Biochemist: What is the target?

Structural biologist: It is a bacterial stress-response A/B barrel domain-containing protein, possibly just one domain of it.

Biochemist: Here is the target sequence: MQRIRISMLGTGLVFAAGVLTGWYLGTGDQQDAHALQAQAQGSGQWLAHNVYFSLKDNSPQAKARLVEACRKYLSGHEGTVFFAAGVLAEDLNRPVNDRDFDVGLHIVFKDKAAHDRYQEHPRHKQFIEENQANWKKVRVFDSYVTPKP

And the starting design, an 88-residue minibinder: NNETFPQAVRRERDLLSQALVRAPMTGSQADMDEAMERALDLAEVFPQVSPADRRSIIEVVENGVDGVNADSDFGRRLQAVLDSLRAQ

Here is the predicted structure of the unmutated complex.
């Protein structure tokens, strides 16, 4: 049997693109507009990171192992304001419910920078290495969210 | 060794499945290039693949498409592979 070997091309290009979209009104004290915008940017929006895993083996035991792995490797990262992991709510089956997953992971970060550090963290890489063999597919939904005081 | 063509196809299908899960998760260009190369390699031999194995390869690529941003370059290329496989 043949395996076609195709080597990579040698040009990698990495761009980091950040867009600052925070706006505040009402200047009239000693703070300048830049300081107010920077403060609002840091406190104005969180990043909700929601991940849905479909498993090859989706037995109750396999789901529990992945939920525990999420807790072990993915909880407690710097800048996390909310963490939860669990299984599909089998008793919620309205037509609008997307039920095409087995395990849900829900992390809210205080900002994009916290999410980016999490994404590159060695524990995140170890989580993937130890668990990816049982993943059929993974869907990720990221939202900037404005918390209610 | 004594690997048959169908056994090699299934091995490469399973490697493709893992690559398609890993590449969007890591975001590295090397991982995305590997996943695409594996997809294209299987697409090249697809006419010689049994009907049952064709269906399983299509399912792996469908699951991969579900796990990627359709607007990304990688997502568009993977969808093109899927469309090509389905046309056969």

Where is the site?

Structural biologist: It spans target helices carrying Q119, F127, I128 and Q132, strands carrying F53 and K136 through V140, and loop residues K56, D100 and W135. All structures and binding effects here are computed and would need confirming by experiment.

Biochemist: In binder helix 1, R22 forms a salt bridge with target E129, while E12 and helix 2's E44 make no stable contact. What happens with E12W+R22S+E44R?

Structural biologist: Predicted binding decreases. The binder shifts, and S22 hydrogen-bonds to target Q132. Serine may cover the target helix less well than a long side chain, but the other changes could also matter.

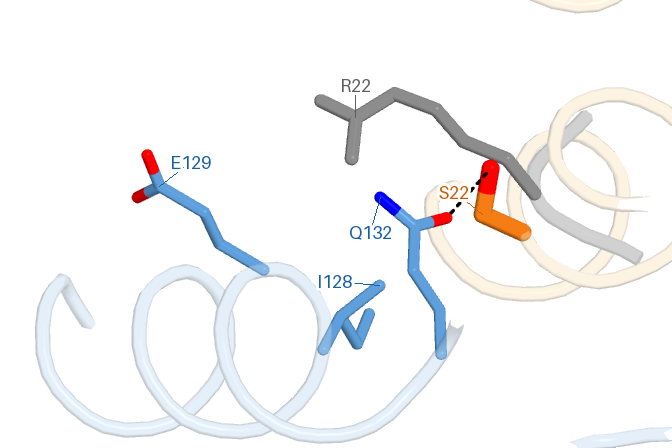
R22S is shown near target I128, E129 and Q132, with the old side chain gray, the new one orange and target residues blue. Each close-up shows one of several predicted models, with close polar atoms joined by dashes; a bond that most other predictions lack is treated as absent in the text.

Biochemist: Binder F5 in helix 1 and D33 and E37 in helix 2 have no lasting target contacts. Is F5Y+D33Y+E37D deleterious?

Structural biologist: No, it is predicted to be neutral. The pose moves, but the replacements don't engage the target either, which probably explains it. The starting sequence remains the working design.

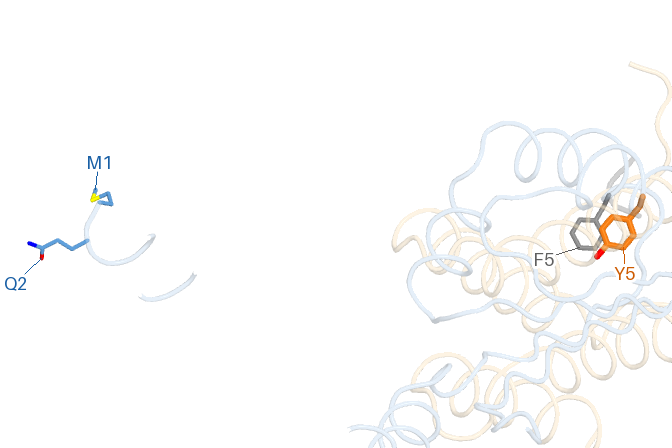
F5Y is shown with target M1 and Q2.

Biochemist: Binder V21, in helix 1, rests against target W135. Is binding lost with V21W+E37Y?

Structural biologist: Yes, predicted binding declines sharply. No reliable pose emerges, so I can only infer that tryptophan is too bulky for the space beside W135.

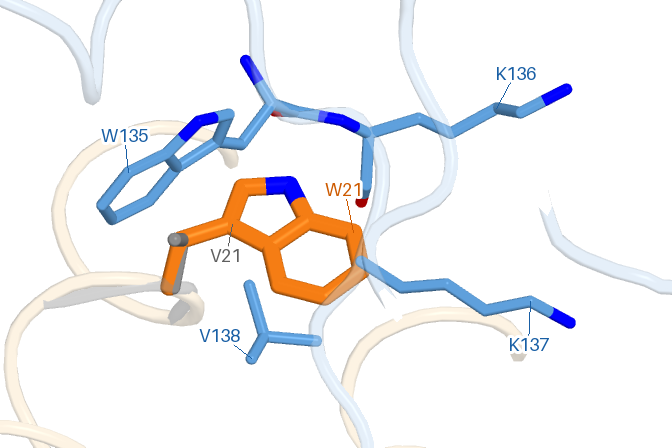
V21W is overlaid on the earlier pose beside target W135 through V138.

Biochemist: Binder F46 in helix 2 and V49 in a loop, like E37, lack steady target partners. What happens with E37R+F46W+V49I?

Structural biologist: Computed binding stays put. The pose shifts, but these positions still appear to lie outside the interface, and the changes aren't kept.

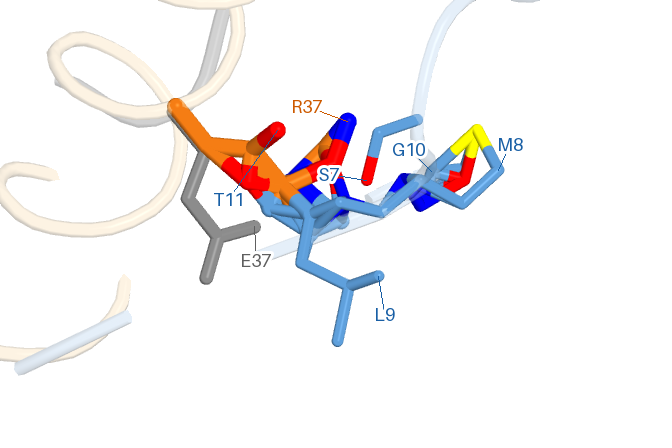
E37R is shown with target S7 through T11, the old binder overlaid on the new pose.

Biochemist: Binder Q18 grazes target K56 and Q132, one turn from R22 and its salt bridge. Is Q18S+R22D+E37K deleterious?

Structural biologist: Yes, strongly so in the prediction. The binder moves, S18 has no stable contact, and D22 hydrogen-bonds to target Q132. Shortening both side chains and putting an acid near target E129 could each contribute.

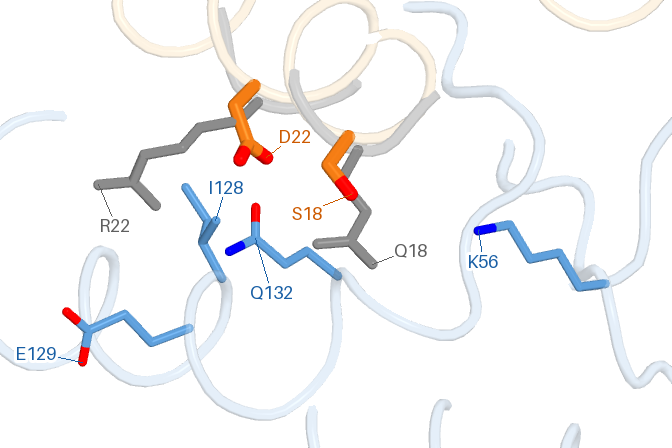
R22D and Q18S are shown with target K56, I128, E129 and Q132.

Biochemist: Binder N63, in helix 3, lies against target K136 and K137, while helix 2's D41 has no regular partner. Is binding lost with R22K+D41L+N63D?

Structural biologist: Yes, modelled binding declines. In a shifted pose, K22 only brushes target Q132, and D63 lies against both lysines without forming a salt bridge. This variant can't separate their effects.

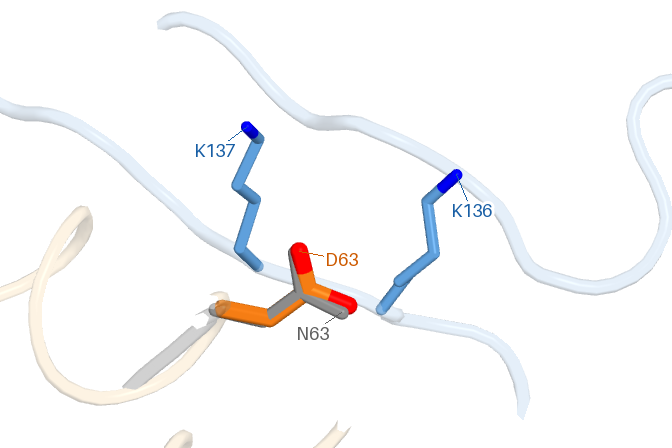
N63D is shown beside target K136 and K137.

Biochemist: Binder M25, in helix 1, nestles against target I128 and V138, and its backbone hydrogen-bonds to Q119. What happens with E12K+R22N+M25G?

Structural biologist: Predicted binding decreases. The pose shifts, leaving G25 just touching target Q119 and N22 just touching Q132. Glycine removes a hydrophobic side chain and tends to destabilize helices, both plausible costs.

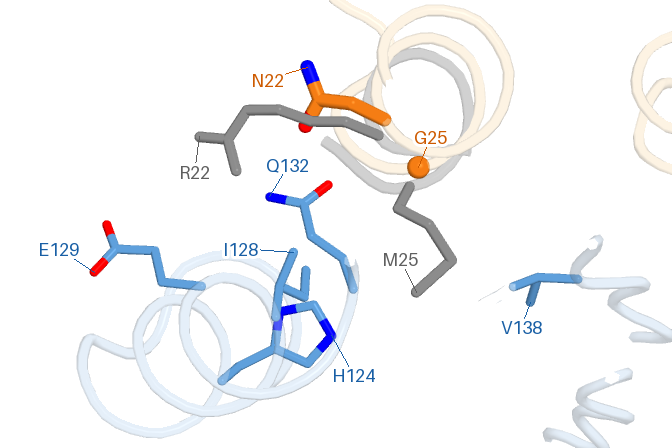
M25G and R22N are shown with target H124, I128, E129, Q132 and V138.

Biochemist: Is F5S+R22K deleterious? Of those binder residues, only R22 has a steady partner, target E129.

Structural biologist: No, it is computed to be neutral. The binder moves and K22 merely skims target Q132, so the salt bridge looks dispensable. That points toward D41L or N63D in the earlier lysine variant. The working design is still the start.

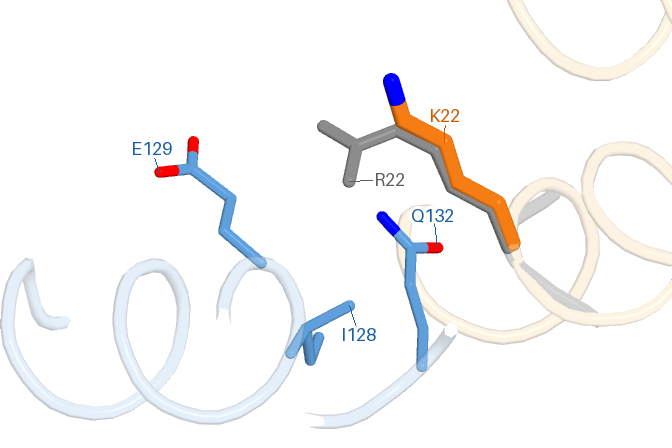
R22K is shown near target I128, E129 and Q132.

Biochemist: Binder S17, in helix 1, grazes target K56. D66, in helix 3, leans on and salt-bridges target K137, close to the like-charged D100. A87, in helix 4, has no stable contact. Is binding lost with S17Q+D66E+A87S?

Structural biologist: No, there is a large predicted gain, and this becomes the working design. Q17 hydrogen-bonds to target K56 and the backbone of W135 and K136, while E66 keeps aspartate's contacts and S87 stays unengaged. As the pose shifts, binder Q18 bonds to the target's Q132 backbone and V21 also meets K137 and V138, though binder N63 leaves K136. Glutamine's longer reach is a likely cause, but it isn't tested alone.

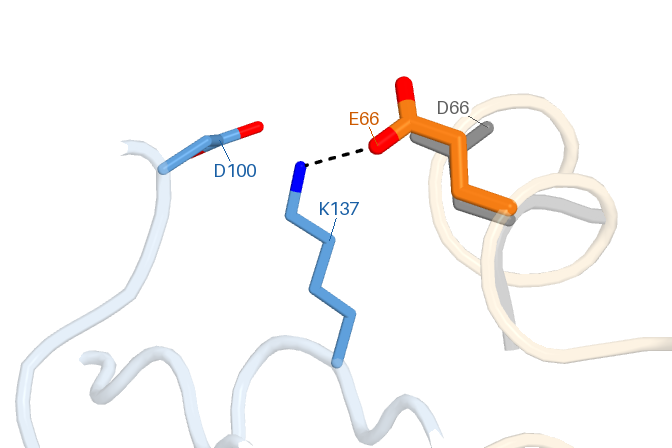
D66E is shown with target D100 and K137.

Biochemist: Binder G67, in helix 3, lightly touches target V138 and R139, while R11 and E12 lack steady contacts. What happens with R11V+E12M+G67Y?

Structural biologist: Predicted binding decreases greatly. Y67 adds no firm contact, and binder R22 loses a hydrogen bond it now makes to target Q132. Position 67 may have little room, though the contacts don't explain so large a drop.

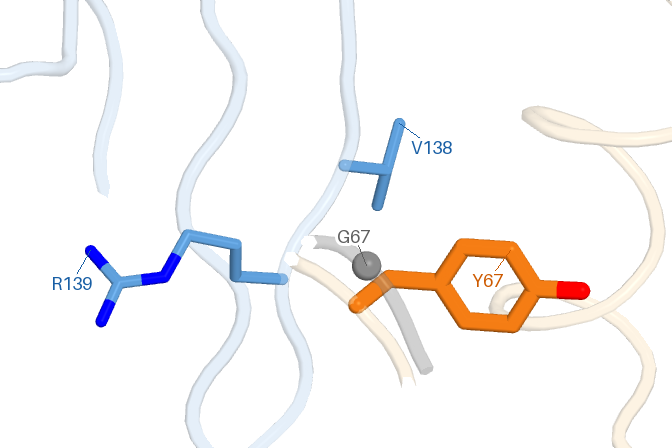
G67Y is shown beside target V138 and R139.

Biochemist: In binder helix 1, V21 now sits against target W135, K137 and V138, and P24 against V138. Is V21N+P24V deleterious?

Structural biologist: No, it is predicted to be advantageous, and both changes join the working design. N21 keeps valine's neighbours and adds a hydrogen bond to the W135 backbone, while V24 still meets V138. The pose shifts, costing binder Q17 and Q18 their bonds to the W135 and Q132 backbones, and R22 its salt bridge. Asparagine may suit the exposed target backbone, and replacing proline may relax the helix.

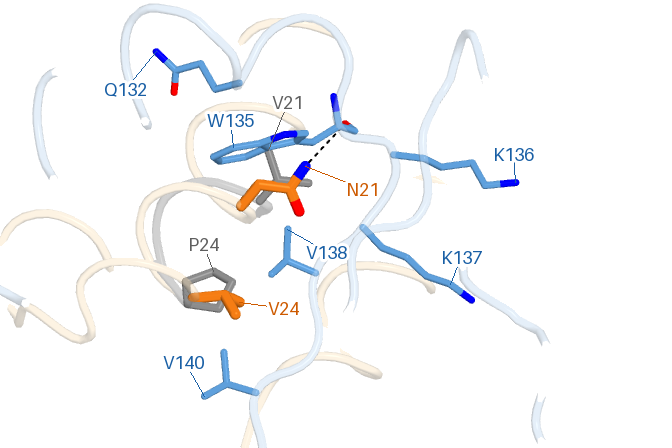
V21N and P24V are shown with target Q132, W135 through V138, and V140.

Biochemist: Binder N21 now has that backbone bond, and N63 rests on target K137. Is binding lost with N21I+N63D?

Structural biologist: Yes, computed binding declines. I21 contacts target W135, K136 and K137, but its side chain cannot hydrogen-bond. Binder R22 lets go of target I128 and Q132, and binder T26 of Q119. New salt bridges from binder D63 and E59 to target K136 apparently don't compensate.

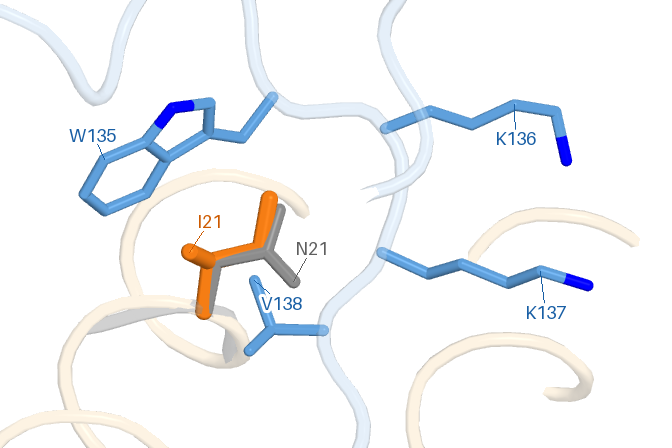
N21I is shown with target W135 through V138, the old binder overlaid on the new pose.

Biochemist: In the working design, M25 is tucked among target F53, F127, I128, W135 and V138, with binder N63 still against K137. What happens with M25V+N63Y?

Structural biologist: Predicted binding falls steeply. In the shifted pose, V25 keeps its backbone bond to target Q119 but misses F53 and F127. Y63 stays against K137 and bonds to the V138 backbone. Short, branched valine probably underfills the hydrophobic pocket, although tyrosine may share the blame.

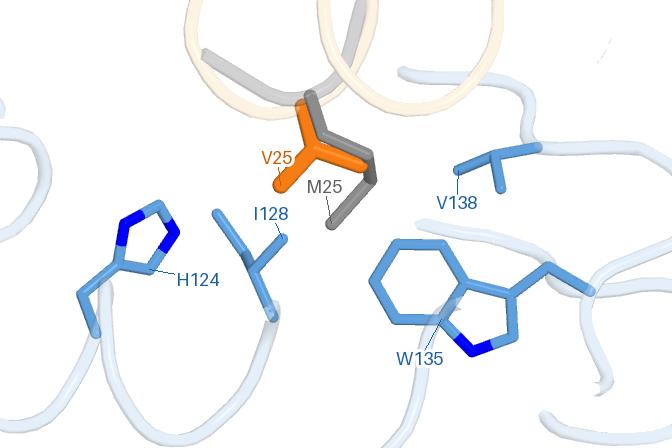
M25V is shown with target H124, I128, W135 and V138, the old binder overlaid on the new pose.

Biochemist: Binder Q17 hydrogen-bonds to target K56, and V24 contacts target V138. Is Q17N+V24P deleterious?

Structural biologist: Yes, it is modelled as deleterious. N17 bonds to the W135 backbone instead of K56, and P24 still meets V138. Binder N21 gains bonds to the K136 and V138 backbones, but T26 loses its bond to target Q119. The shorter amide or the restored proline could be responsible.

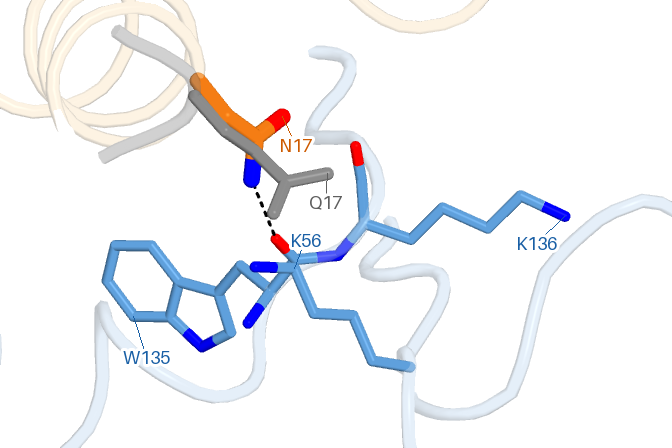
Q17N is shown with target K56, W135 and K136.

Biochemist: In binder helix 1, D14 brushes target K56, and T26's backbone hydrogen-bonds to target Q119. Is binding lost with D14N+T26K?

Structural biologist: Yes, it is expected to decline. N14 still only brushes K56, and K26 lies against target I128. Binder R22 settles against Q132 and E66 gains a salt bridge to target R139, yet positions 25 and 26 both lose their backbone bonds to Q119. That suggests this end of the helix needs to stay seated.

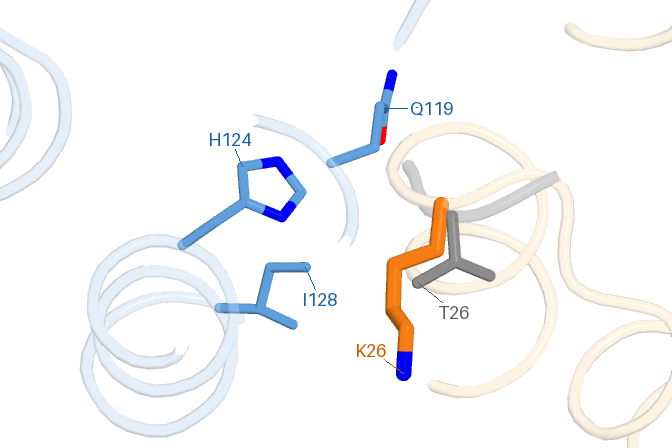
T26K is shown with target Q119, H124 and I128, the old binder overlaid on the new pose.

Biochemist: Binder E66 pairs with target K137 near D100, and G67 skims target V138 and R139. What happens with E66W+G67K?

Structural biologist: Predicted binding drops sharply, with no trustworthy pose to inspect. Plausibly, removing the acid while adding bulk and positive charge suits this basic strand poorly.

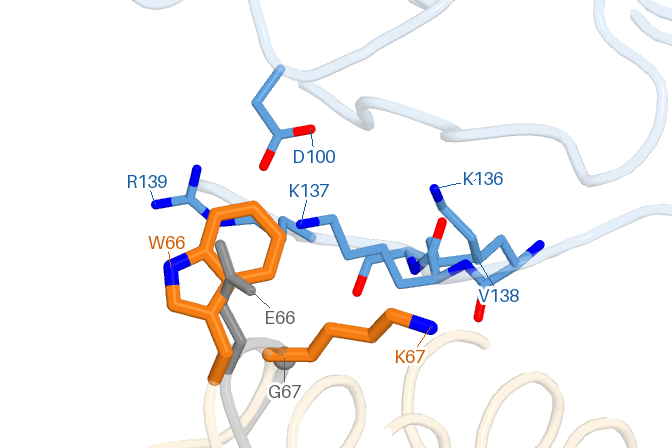
E66W and G67K are overlaid on the earlier pose near target D100 and K136 through R139.

Biochemist: Binder Q17 bonds to target K56, N63 rests on target K137, and E59 in helix 3 has no steady partner. Is Q17E+E59Q+N63E deleterious?

Structural biologist: Yes, according to the prediction. E17 salt-bridges K56, E63 contacts K137 and salt-bridges K136, and Q59 grazes K136. Binder N21 also gains a bond to the K136 backbone. These contacts don't explain the loss, though stripping water from charged groups may cost more than pairing returns.

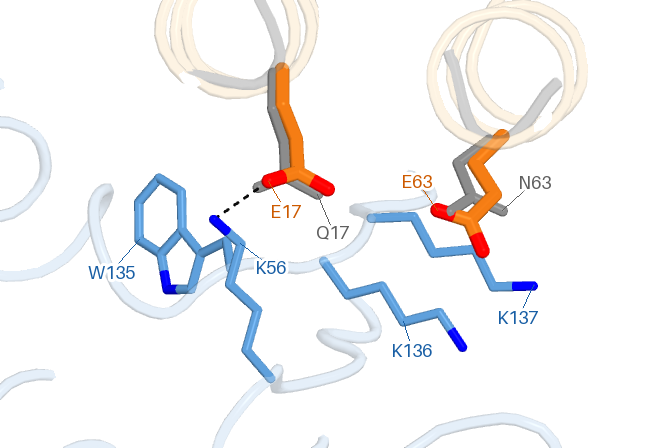
Q17E and N63E are shown with target K56, W135, K136 and K137.

Biochemist: Which design comes out best overall?

Structural biologist: The one carrying S17Q+V21N+P24V+D66E+A87S, which has a confidently modelled interface and far better predicted binding than the start.

Its sequence is: NNETFPQAVRRERDLLQQALNRAVMTGSQADMDEAMERALDLAEVFPQVSPADRRSIIEVVENGVEGVNADSDFGRRLQAVLDSLRSQ

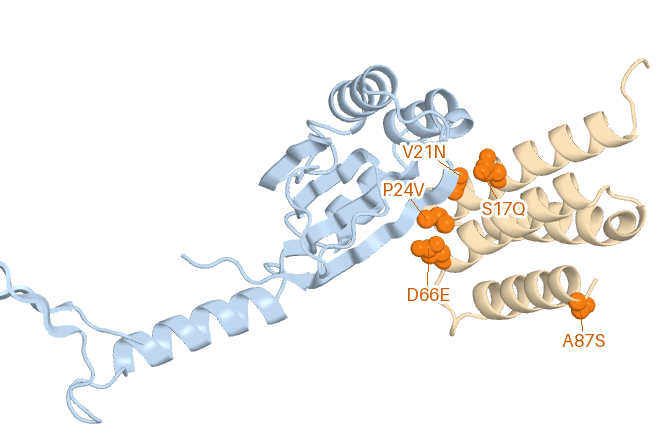
The final complex is shown with the target pale blue, the binder pale orange and side chains that differ from the start as orange spheres.

Biochemist: So what does this target want from a binder?

Structural biologist: The predictions favor an interface carried by binder helix 1, though changes come in groups, so individual preferences are inferences. A long hydrophobic M25 fills the pocket of target F53, F127, I128, W135 and V138, while the backbone at binder 25 and 26 bonds to Q119. Neutral amides suit the polar edge, with binder Q17 reaching K56, Q18 lying against Q132 and N21 bonding to the W135 backbone. Binder V24 covers V138, and position 22 suits a long basic side chain. From helix 3, a neutral N63 and an acid at 66 hold target K137.

The predictions argue against shortening binder residue 25, bulk at 21 or 67, lysine at 26, and acids at 17, 22 or 63. Extra salt bridges alone are a poor guide to predicted binding here.